Designing a nanobody against a bacterial AIDA repeat-containing protein

The target was a bacterial AIDA repeat-containing protein, or possibly one domain of it: FTTVNQKGKLQVNAGGTATNVTLKQGGALVTSTAATVLGSNRLGNFTVENGKADGVVLESGGRLDVLEGHSAWKTLVDDGGTLAVSVGGKATDVTMTSGGA

The starting nanobody, numbered sequentially rather than by an antibody scheme, was: EVQLLESGGGEVQPGGSLRLSCAASGFTLSDYAMSWYRQAPGKQREWVSTILTSGQTLYAESVKGRFTISRDNAKNTLYLQMSSLRAEDTAVYYCAKADEVIFTSGGPTLGSAYWGQGTLVTVKP

The predicted pose of the binder on its target:
């Protein structure tokens, strides 16, 4: 079990696996669609697995890289978060809250 | 070869409306996030609106409620319907196709973008 608190960061590199993750508000998840990350955040359950991300919250230095041939669904990008979609990647249902660049 | 050809610009009175078109060739428009940007004389190019492959539309705060982005996949054409135009909307408007899109809370930015030549919109004082 991994809890990422405010100002905390969990980085999961390509091919890496983290399960039972709890991402609290203000925590940073740094990963890509080549990783496996299963857990919950303030919006509910989220998954990153098999080239698909669903329900991920990105804030406070958090980042999700969506690779070629991969997808992200229902991604929330809040202050300090980054969703990067490479050529051949796809993002659906992206929500962005206002904030400074 | 990727080509983007903007049209529909012109002169308009404040409060008026225009529809911009961006005819795309060399790629299927609906397979990419497509954007409108604008650049006023002496200013940095600024993001106006984006339509995602899903059909979700995104707008800069300065144009929200006044501009509508859309596409016609049968014609491979992107549109920007502009209404309630103001003097500060005067700019060259560019259609853009990006190979990579970076989303932040302030909106999307483009990596490896293709740009049209632009169409001038002048809102007379």
């Amino acid at each position: 079990f991994t809890t990422v608190n405010q100002k905390g960061k969990l980085q999961v590199n390509a091919g890496g696996t983290a399960t039972n993750v709890t991402l609290k508000q203000g925590g940073a998840l740094v990963t890509s669609t080549a990783a496996t990350v299963l857990g919950s955040n303030r919006l509910g359950n989220f998954t990153v697995e098999n080239g698909k991300a669903d329900g991920v919250v990105l804030e406070s230095g958090g980042r999700l890289d969506v690779l070629e041939g991969h997808s992200a669904w229902k991604t929330l990008v809040d202050d300090g978060g980054t969703l990067a979609v490479s050529v051949g990647g796809k993002a659906t249902d992206v929500t962005m809250t206002s904030g400074g660049a | 070869e990727v080509q983007l050809l903007e049209s529909g610009g012109g002169e308009v009175q404040p409060g008026g409306s225009l529809r911009l078109s961006c005819a795309a060739s060399g790629f299927t428009l609906s397979d990419y996030a497509m954007s409108w940007y604008r650049q006023a004389p002496g200013k940095q190019r600024e993001w106006v609106s984006t339509i995602l492959t899903s059909g979700q539309t995104l707008y800069a705060e300065s144009v929200k409620g006044r501009f509508t982005i859309s596409r016609d996949n049968a014609k491979n054409t992107l549109y920007l319907q502009m209404s309630s135009l103001r003097a500060e909307d005067t700019a060259v408007y560019y259609c853009a196709k990006a190979d990579e899109v970076i989303f932040t809370s302030g909106g999307p930015t483009l990596g490896s973008a293709y740009w049209g030549q632009g169409t001038l919109v002048t809102v007379k004082p």

All the structures and binding outcomes here were computed, and none was measured.

The first round made two substitutions in the binder's CDR3 loop, G106K and S112N. Neither G106 nor S112 had been in steady contact with the target. Per the model, binding after this pair moved upward relative to the starting design. K106 and N112 made no lasting contact either, and the binder's D99 stopped resting against target V87, so the contacts did not explain the gain. Replacing a glycine may have restrained the loop, but neither substitution was tested alone. Both were carried forward into the working design, meaning the best design so far.

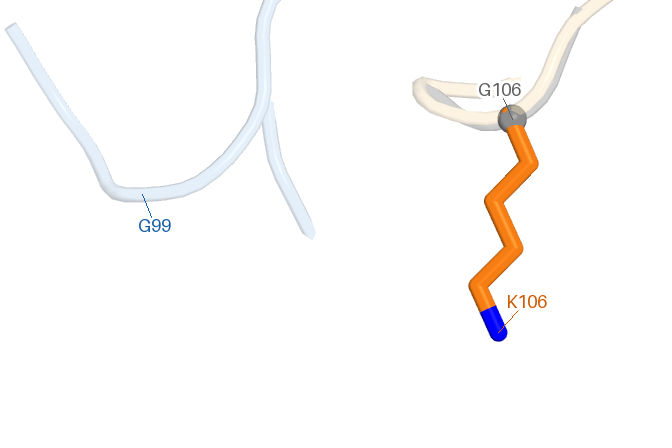
G106K is shown near target G99, with the old side chain in gray, the new one in orange and the target in blue. Here and below, any dashes link polar atoms that lie close in one sampled model; the discussion ignores those that don't recur across predictions.

Round two combined Q56H in CDR2 with F103Q in CDR3. Q56 had lain against target D93 and V94 and hydrogen-bonded to their backbone. F103 had shared a backbone hydrogen bond with target L83 while nestling among L83, V85, V94 and M96. Predicted engagement of the target by this variant waned sharply. The model could not place the binder with confidence, so there were no new contacts to read. A polar amide was plausibly a poor substitute for a ring amid those hydrophobic side chains, although the histidine may have contributed too. Neither substitution was kept.

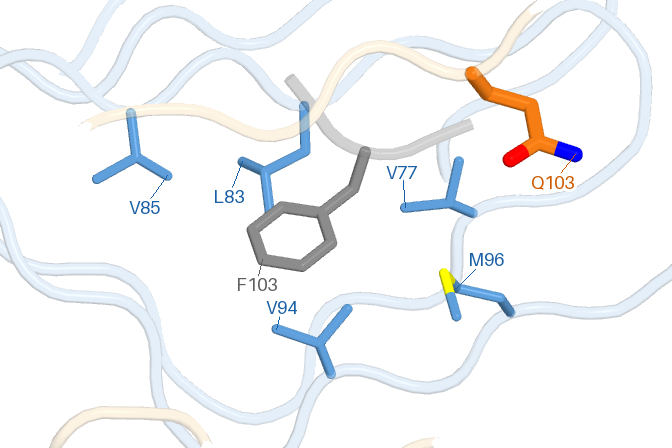
F103Q is shown with target V77, L83, V85, V94 and M96, with the variant laid onto the earlier design's pose.

Round three brings us to E100Q, in CDR3, where the glutamate had only grazed target A84, V85 and S86. This substitution made no appreciable difference to predicted binding. The glutamine skimmed the same residues, while the binder's L52 eased away from target V94. Glutamine has nearly the shape of glutamate without the charge, so the charge probably mattered little beside this uncharged stretch of strand. The working design stayed as it was.

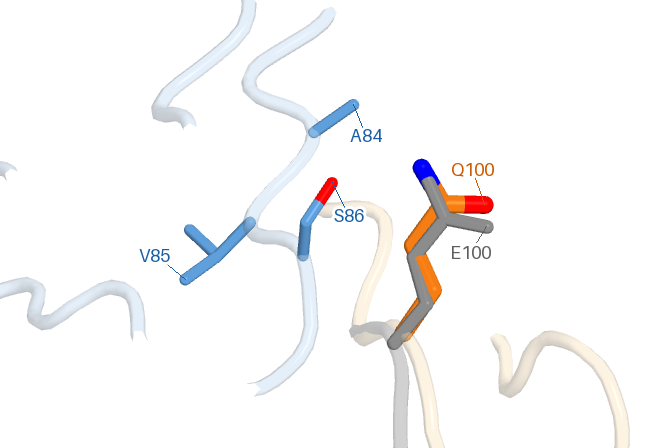
E100Q is shown beside target A84, V85 and S86.

In round four, T53S and Q56N each shortened a CDR2 side chain. T53 had just brushed target K90, and Q56 had been bonded to the backbone of target D93 and V94. The pair left the binder's modelled hold on the target about as it was in the working design. S53 lightly touched target G89 and K90, and N56 made only glancing contact along target A91 to V94, without the hydrogen bonds. Asparagine was presumably too short to reach, yet those bonds seemed to be worth little here. The pair was not adopted.

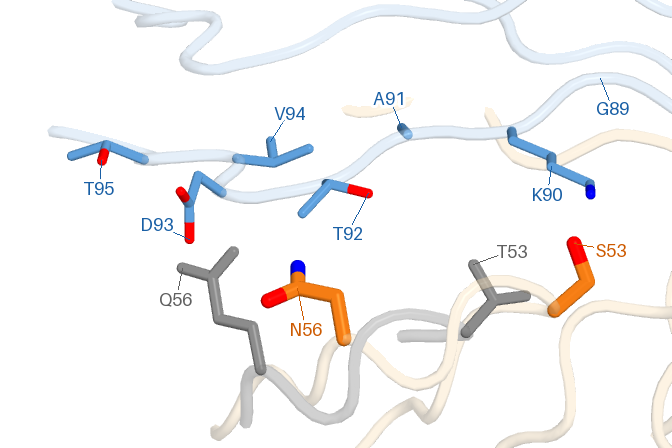
Q56N and T53S are shown along the target stretch from G89 to T95.

Round five joined L58F, in CDR2, to E100Q. L58 had leaned on target M96, and E100 still only skimmed target A84 to S86. This variant's engagement with the target likely intensified, according to the model. F58 reached both V94 and M96 of the target, while Q100 remained at the margin. Elsewhere, binder Y32 settled against target V87, binder S54 bonded to the backbone of target A91, and binder S105 drew against target D79. Binder L52 and I102 lost their packing against target V94 and A84, respectively.

A broad ring covering more hydrophobic surface was the likeliest reason, since E100Q alone had made little difference. Both substitutions entered the working design.

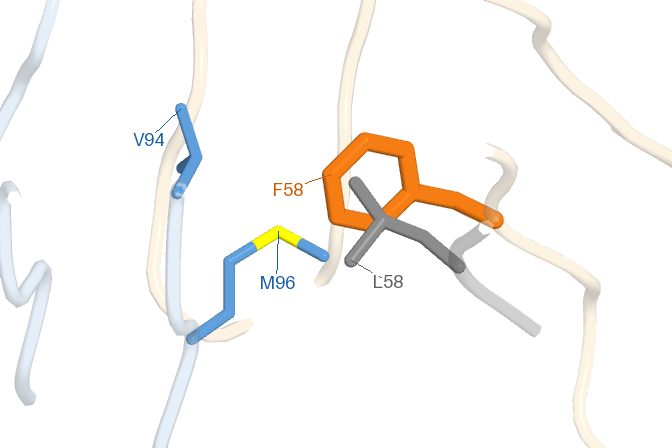
L58F is shown with target V94 and M96.

Round six tried V101Q and T104M, both in CDR3. The backbone of V101 had been hydrogen-bonded to that of target V85, and T104 had faint contact with target V77, G81, T82 and M96. Computed binding after these substitutions moved steeply downward relative to the working design. No reliable arrangement of the complex emerged. Valine and threonine both branch at the beta carbon, which favors an extended backbone, so losing them may have upset the loop's strand-like pairing with the target. The two effects could not be separated, and both substitutions were dropped.

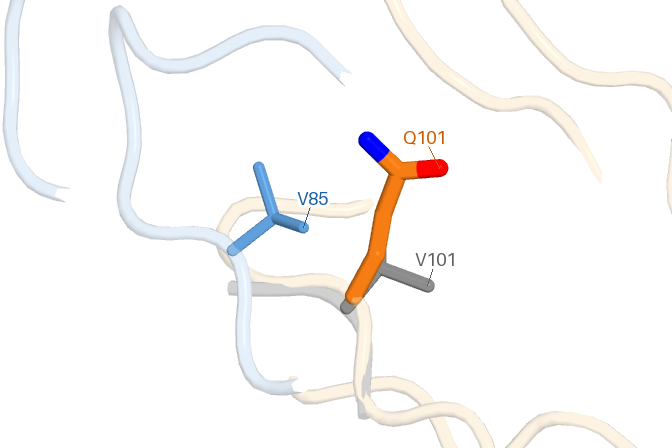
V101Q is shown next to target V85.

Round seven paired L52Q in CDR2 with F103M. L52 had been in slight contact with target A91 and V94, while F103 had its backbone bond to target L83 and sat against L83, V94 and M96. In the prediction, engagement of the target by this variant fell away markedly, and the binder's position became uncertain. Methionine is hydrophobic but lacks the flat, rigid face of a ring, and glutamine put a polar group where a leucine had been. Either could have been responsible, and the working design took neither.

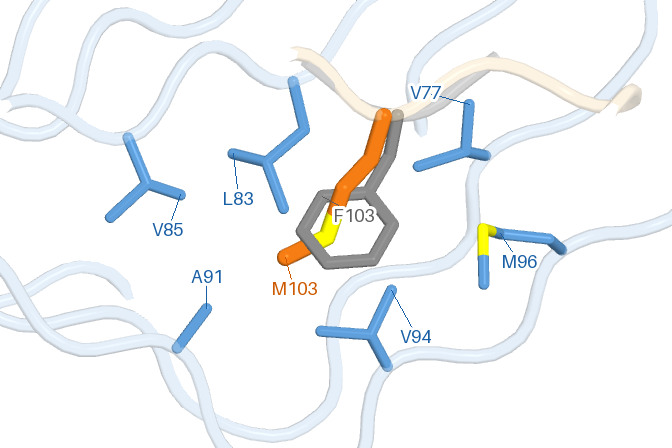
F103M is shown among target V77, L83, V85, A91, V94 and M96.

For round eight, let's talk about A98G, near the start of the binder's CDR3, where the alanine had no sustained contact with the target. It helped predicted binding. The glycine had no such contact either, and nothing else was gained or lost, so the interface offered no explanation. One possibility is that a more flexible backbone let the following residues lie more comfortably along the target. As the only change, A98G earned the credit, and it joined the working design.

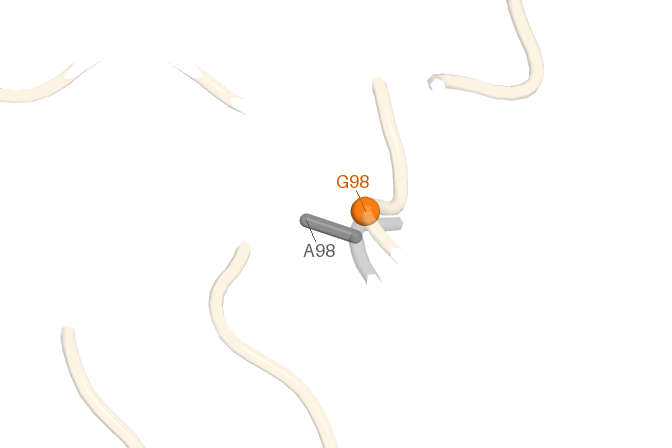
A98G is shown in the binder, with no target residue close enough to be drawn.

Round nine introduced F58Y and V101K. F58 had rested on target V94 and M96, and V101 had been paired with the backbone of target V85. Together they left the binder's predicted hold far looser than the working design's. The model found no convincing placement for the variant. As in round six, a long polar side chain had replaced the branched valine, which again suggested disturbed backbone pairing, although this round could not separate that from the tyrosine's effect. Both were set aside.

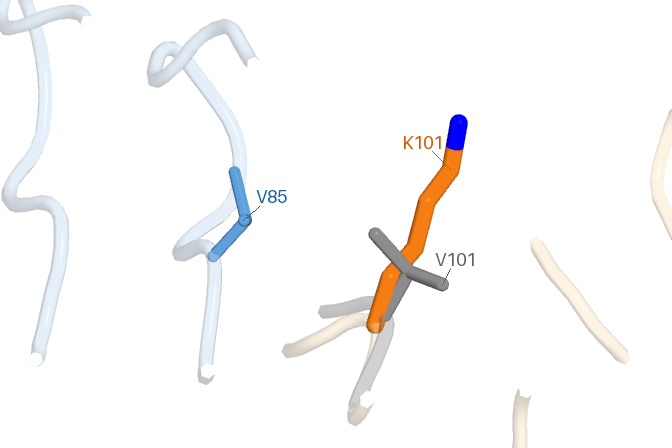
V101K is shown next to target V85.

Round ten made Y32N in CDR1 and V101T in CDR3. Y32 had lain against target V87, and V101 had its backbone bond to target V85. The variant's computed engagement with the target likely remained steady. N32 still met target V87, T101 kept the backbone bond, and binder Q100 came to rest against target V85. Threonine is polar but shaped like valine, so, set beside the glutamine and lysine variants, this hinted that position 101 needed a compact, branched shape more than a strictly hydrophobic one. With no clear gain, the working design was unchanged.

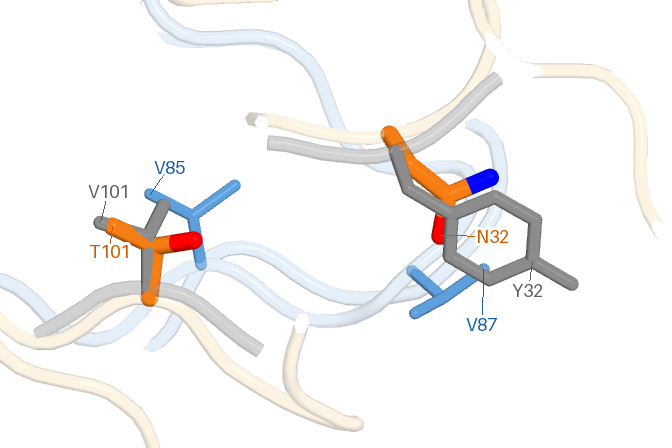
V101T and Y32N are shown with target V85 and V87.

Round eleven took F58Y by itself, adding a hydroxyl to the ring that had covered target V94 and M96. Per the model, binding moved downward from that of the working design. Y58 kept target M96 but lost V94, and binder Q56 lost its hydrogen bond to that valine's backbone. The hydroxyl probably needed room or a polar partner that this spot did not offer, and so shifted the ring. The loss was milder than in round nine, suggesting that V101K had added harm of its own there. F58 stayed.

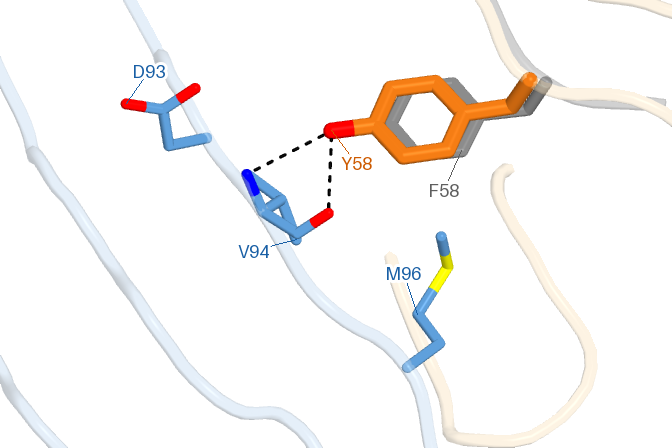
F58Y is shown with target D93, V94 and M96.

Round twelve combined Q56N with F58Y. Q56 had touched target D93 and bonded to the backbone of D93 and V94, and F58 had spanned target V94 and M96. Modelled engagement of the target by this variant waned. N56 had no steady contact and Y58 again held only target M96, although binder I102 regained target A84. The tyrosine had been unfavorable alone, so it could have accounted for the decline without any cost from the asparagine. Neither went forward.

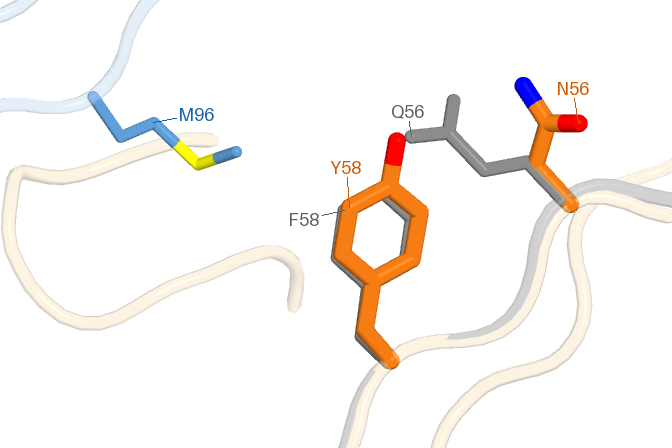
Q56N and F58Y are shown with target M96, with the old binder laid onto the new pose.

Round thirteen put Q56N together with S105A in CDR3. Q56 had the same contacts with target D93 and V94, while S105 had sat against the target's loop residues D78 and D79 and hydrogen-bonded to D79. And what about this pair? It hurt predicted binding. N56 again lost touch with the target, and A105 only brushed target V77 to D79 and M96 to S98, while binder I102 picked up target A84.

Alanine has no hydroxyl to offer an aspartate, which made S105A a reasonable suspect. Still, Q56N had been tolerated only in an earlier design and with another partner, so the blame remained uncertain. The working design kept Q56 and S105.

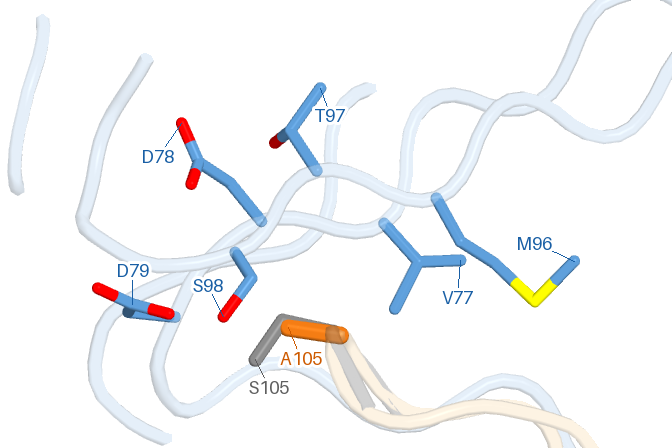
S105A is shown with target V77, D78, D79, M96, T97 and S98.

Round fourteen made the single substitution F103S. In the working design, F103 had pressed against target L83 and V94 and shared a backbone bond with L83. The substitution left the binder's expected grip on the target looser. S103 preserved the backbone bond and touched target M96, and binder I102 met target A84, but the packing against target L83 and V94 was gone. Because the backbone bond survived, the loss pointed to the ring itself, whose hydrophobic bulk a small polar serine could not supply. F103 was retained.

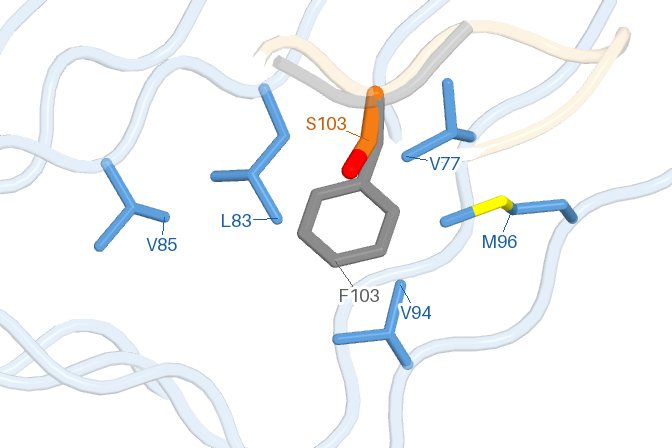
F103S is shown among target V77, L83, V85, V94 and M96.

Round fifteen tested Y32N with L52F. Y32 had leaned on target V87, and L52 had only grazed target A91. By the model's account, this variant's engagement with the target likely faded a great deal. N32 scarcely reached target V87, and F52 found no stable contact. Binder Q56 lost its packing against target D93 and its bonds to D93 and V94, although binder Q100 gained target V85.

Since Y32N had been tolerated alongside V101T, the bulkier residue at 52 may have displaced CDR2. That remained an inference, because L52F was never tried alone. Both substitutions were discarded.

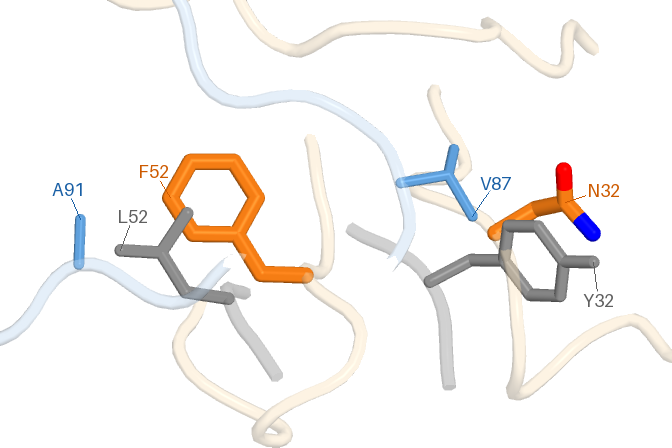
L52F and Y32N are shown with target V87 and A91.

Round sixteen tried F103W, enlarging the residue that had lain against target L83 and V94 and bonded to the backbone of L83. Predicted binding moved neither clearly up nor down relative to the working design. W103 kept those contacts and added target M96, and binder I102 met target A84, but binder Q56 let go of target D93 and V94. The patch apparently accepted a larger aromatic ring, with the extra packing either adding little or being offset in CDR2. The substitution was not taken up.

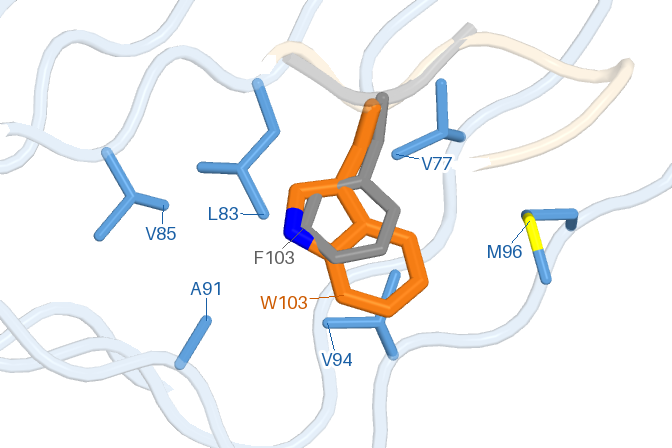
F103W is shown among target V77, L83, V85, A91, V94 and M96.

The best design overall was therefore the one from round eight, carrying L58F, A98G, E100Q, G106K and S112N. It was predicted to bind far better than the starting nanobody, with moderate confidence in the modelled interface.

Its sequence was: EVQLLESGGGEVQPGGSLRLSCAASGFTLSDYAMSWYRQAPGKQREWVSTILTSGQTFYAESVKGRFTISRDNAKNTLYLQMSSLRAEDTAVYYCAKGDQVIFTSKGPTLGNAYWGQGTLVTVKP

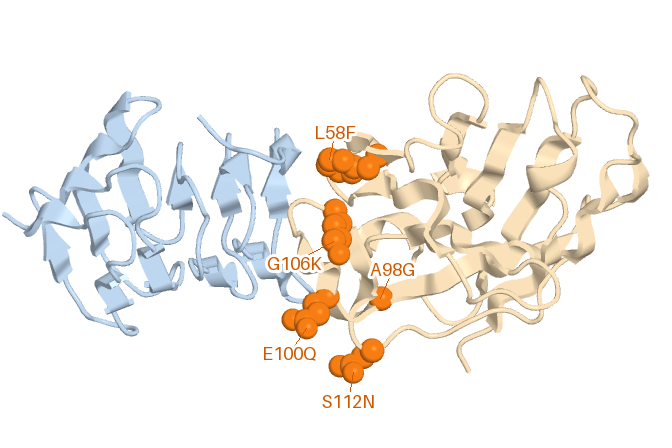
The whole final complex is shown with the target in pale blue, the binder in pale orange and the side chains that differ from the start as orange spheres.

So what did this target want from a binder? The predictions favored a CDR3 lying along it like an extra strand, with binder D99, V101 and F103 bonded backbone to backbone with target V87, V85 and L83. They favored a compact, branched residue at 101, valine or threonine, and an aromatic one at 103, phenylalanine or tryptophan, over target L83 and V94. At binder position 58, phenylalanine did best, covering target V94 and M96.

Around that core, the favored design had a small hydrogen-bonding side chain, S105, beside target D79, while binder S54 and Q56 reached the target's backbone, though the bonds from Q56 were sometimes dispensable. Binder Y32 and P108 rested on target V87 and M96. Away from direct contact, the predictions also preferred binder G98 and the pair K106 and N112.

They argued against tyrosine at binder position 58 and serine at 103. Less certainly, because these came only in pairs, they disfavored long polar side chains at 101, glutamine or methionine at 103, alanine at 105, and glutamine or phenylalanine in place of L52.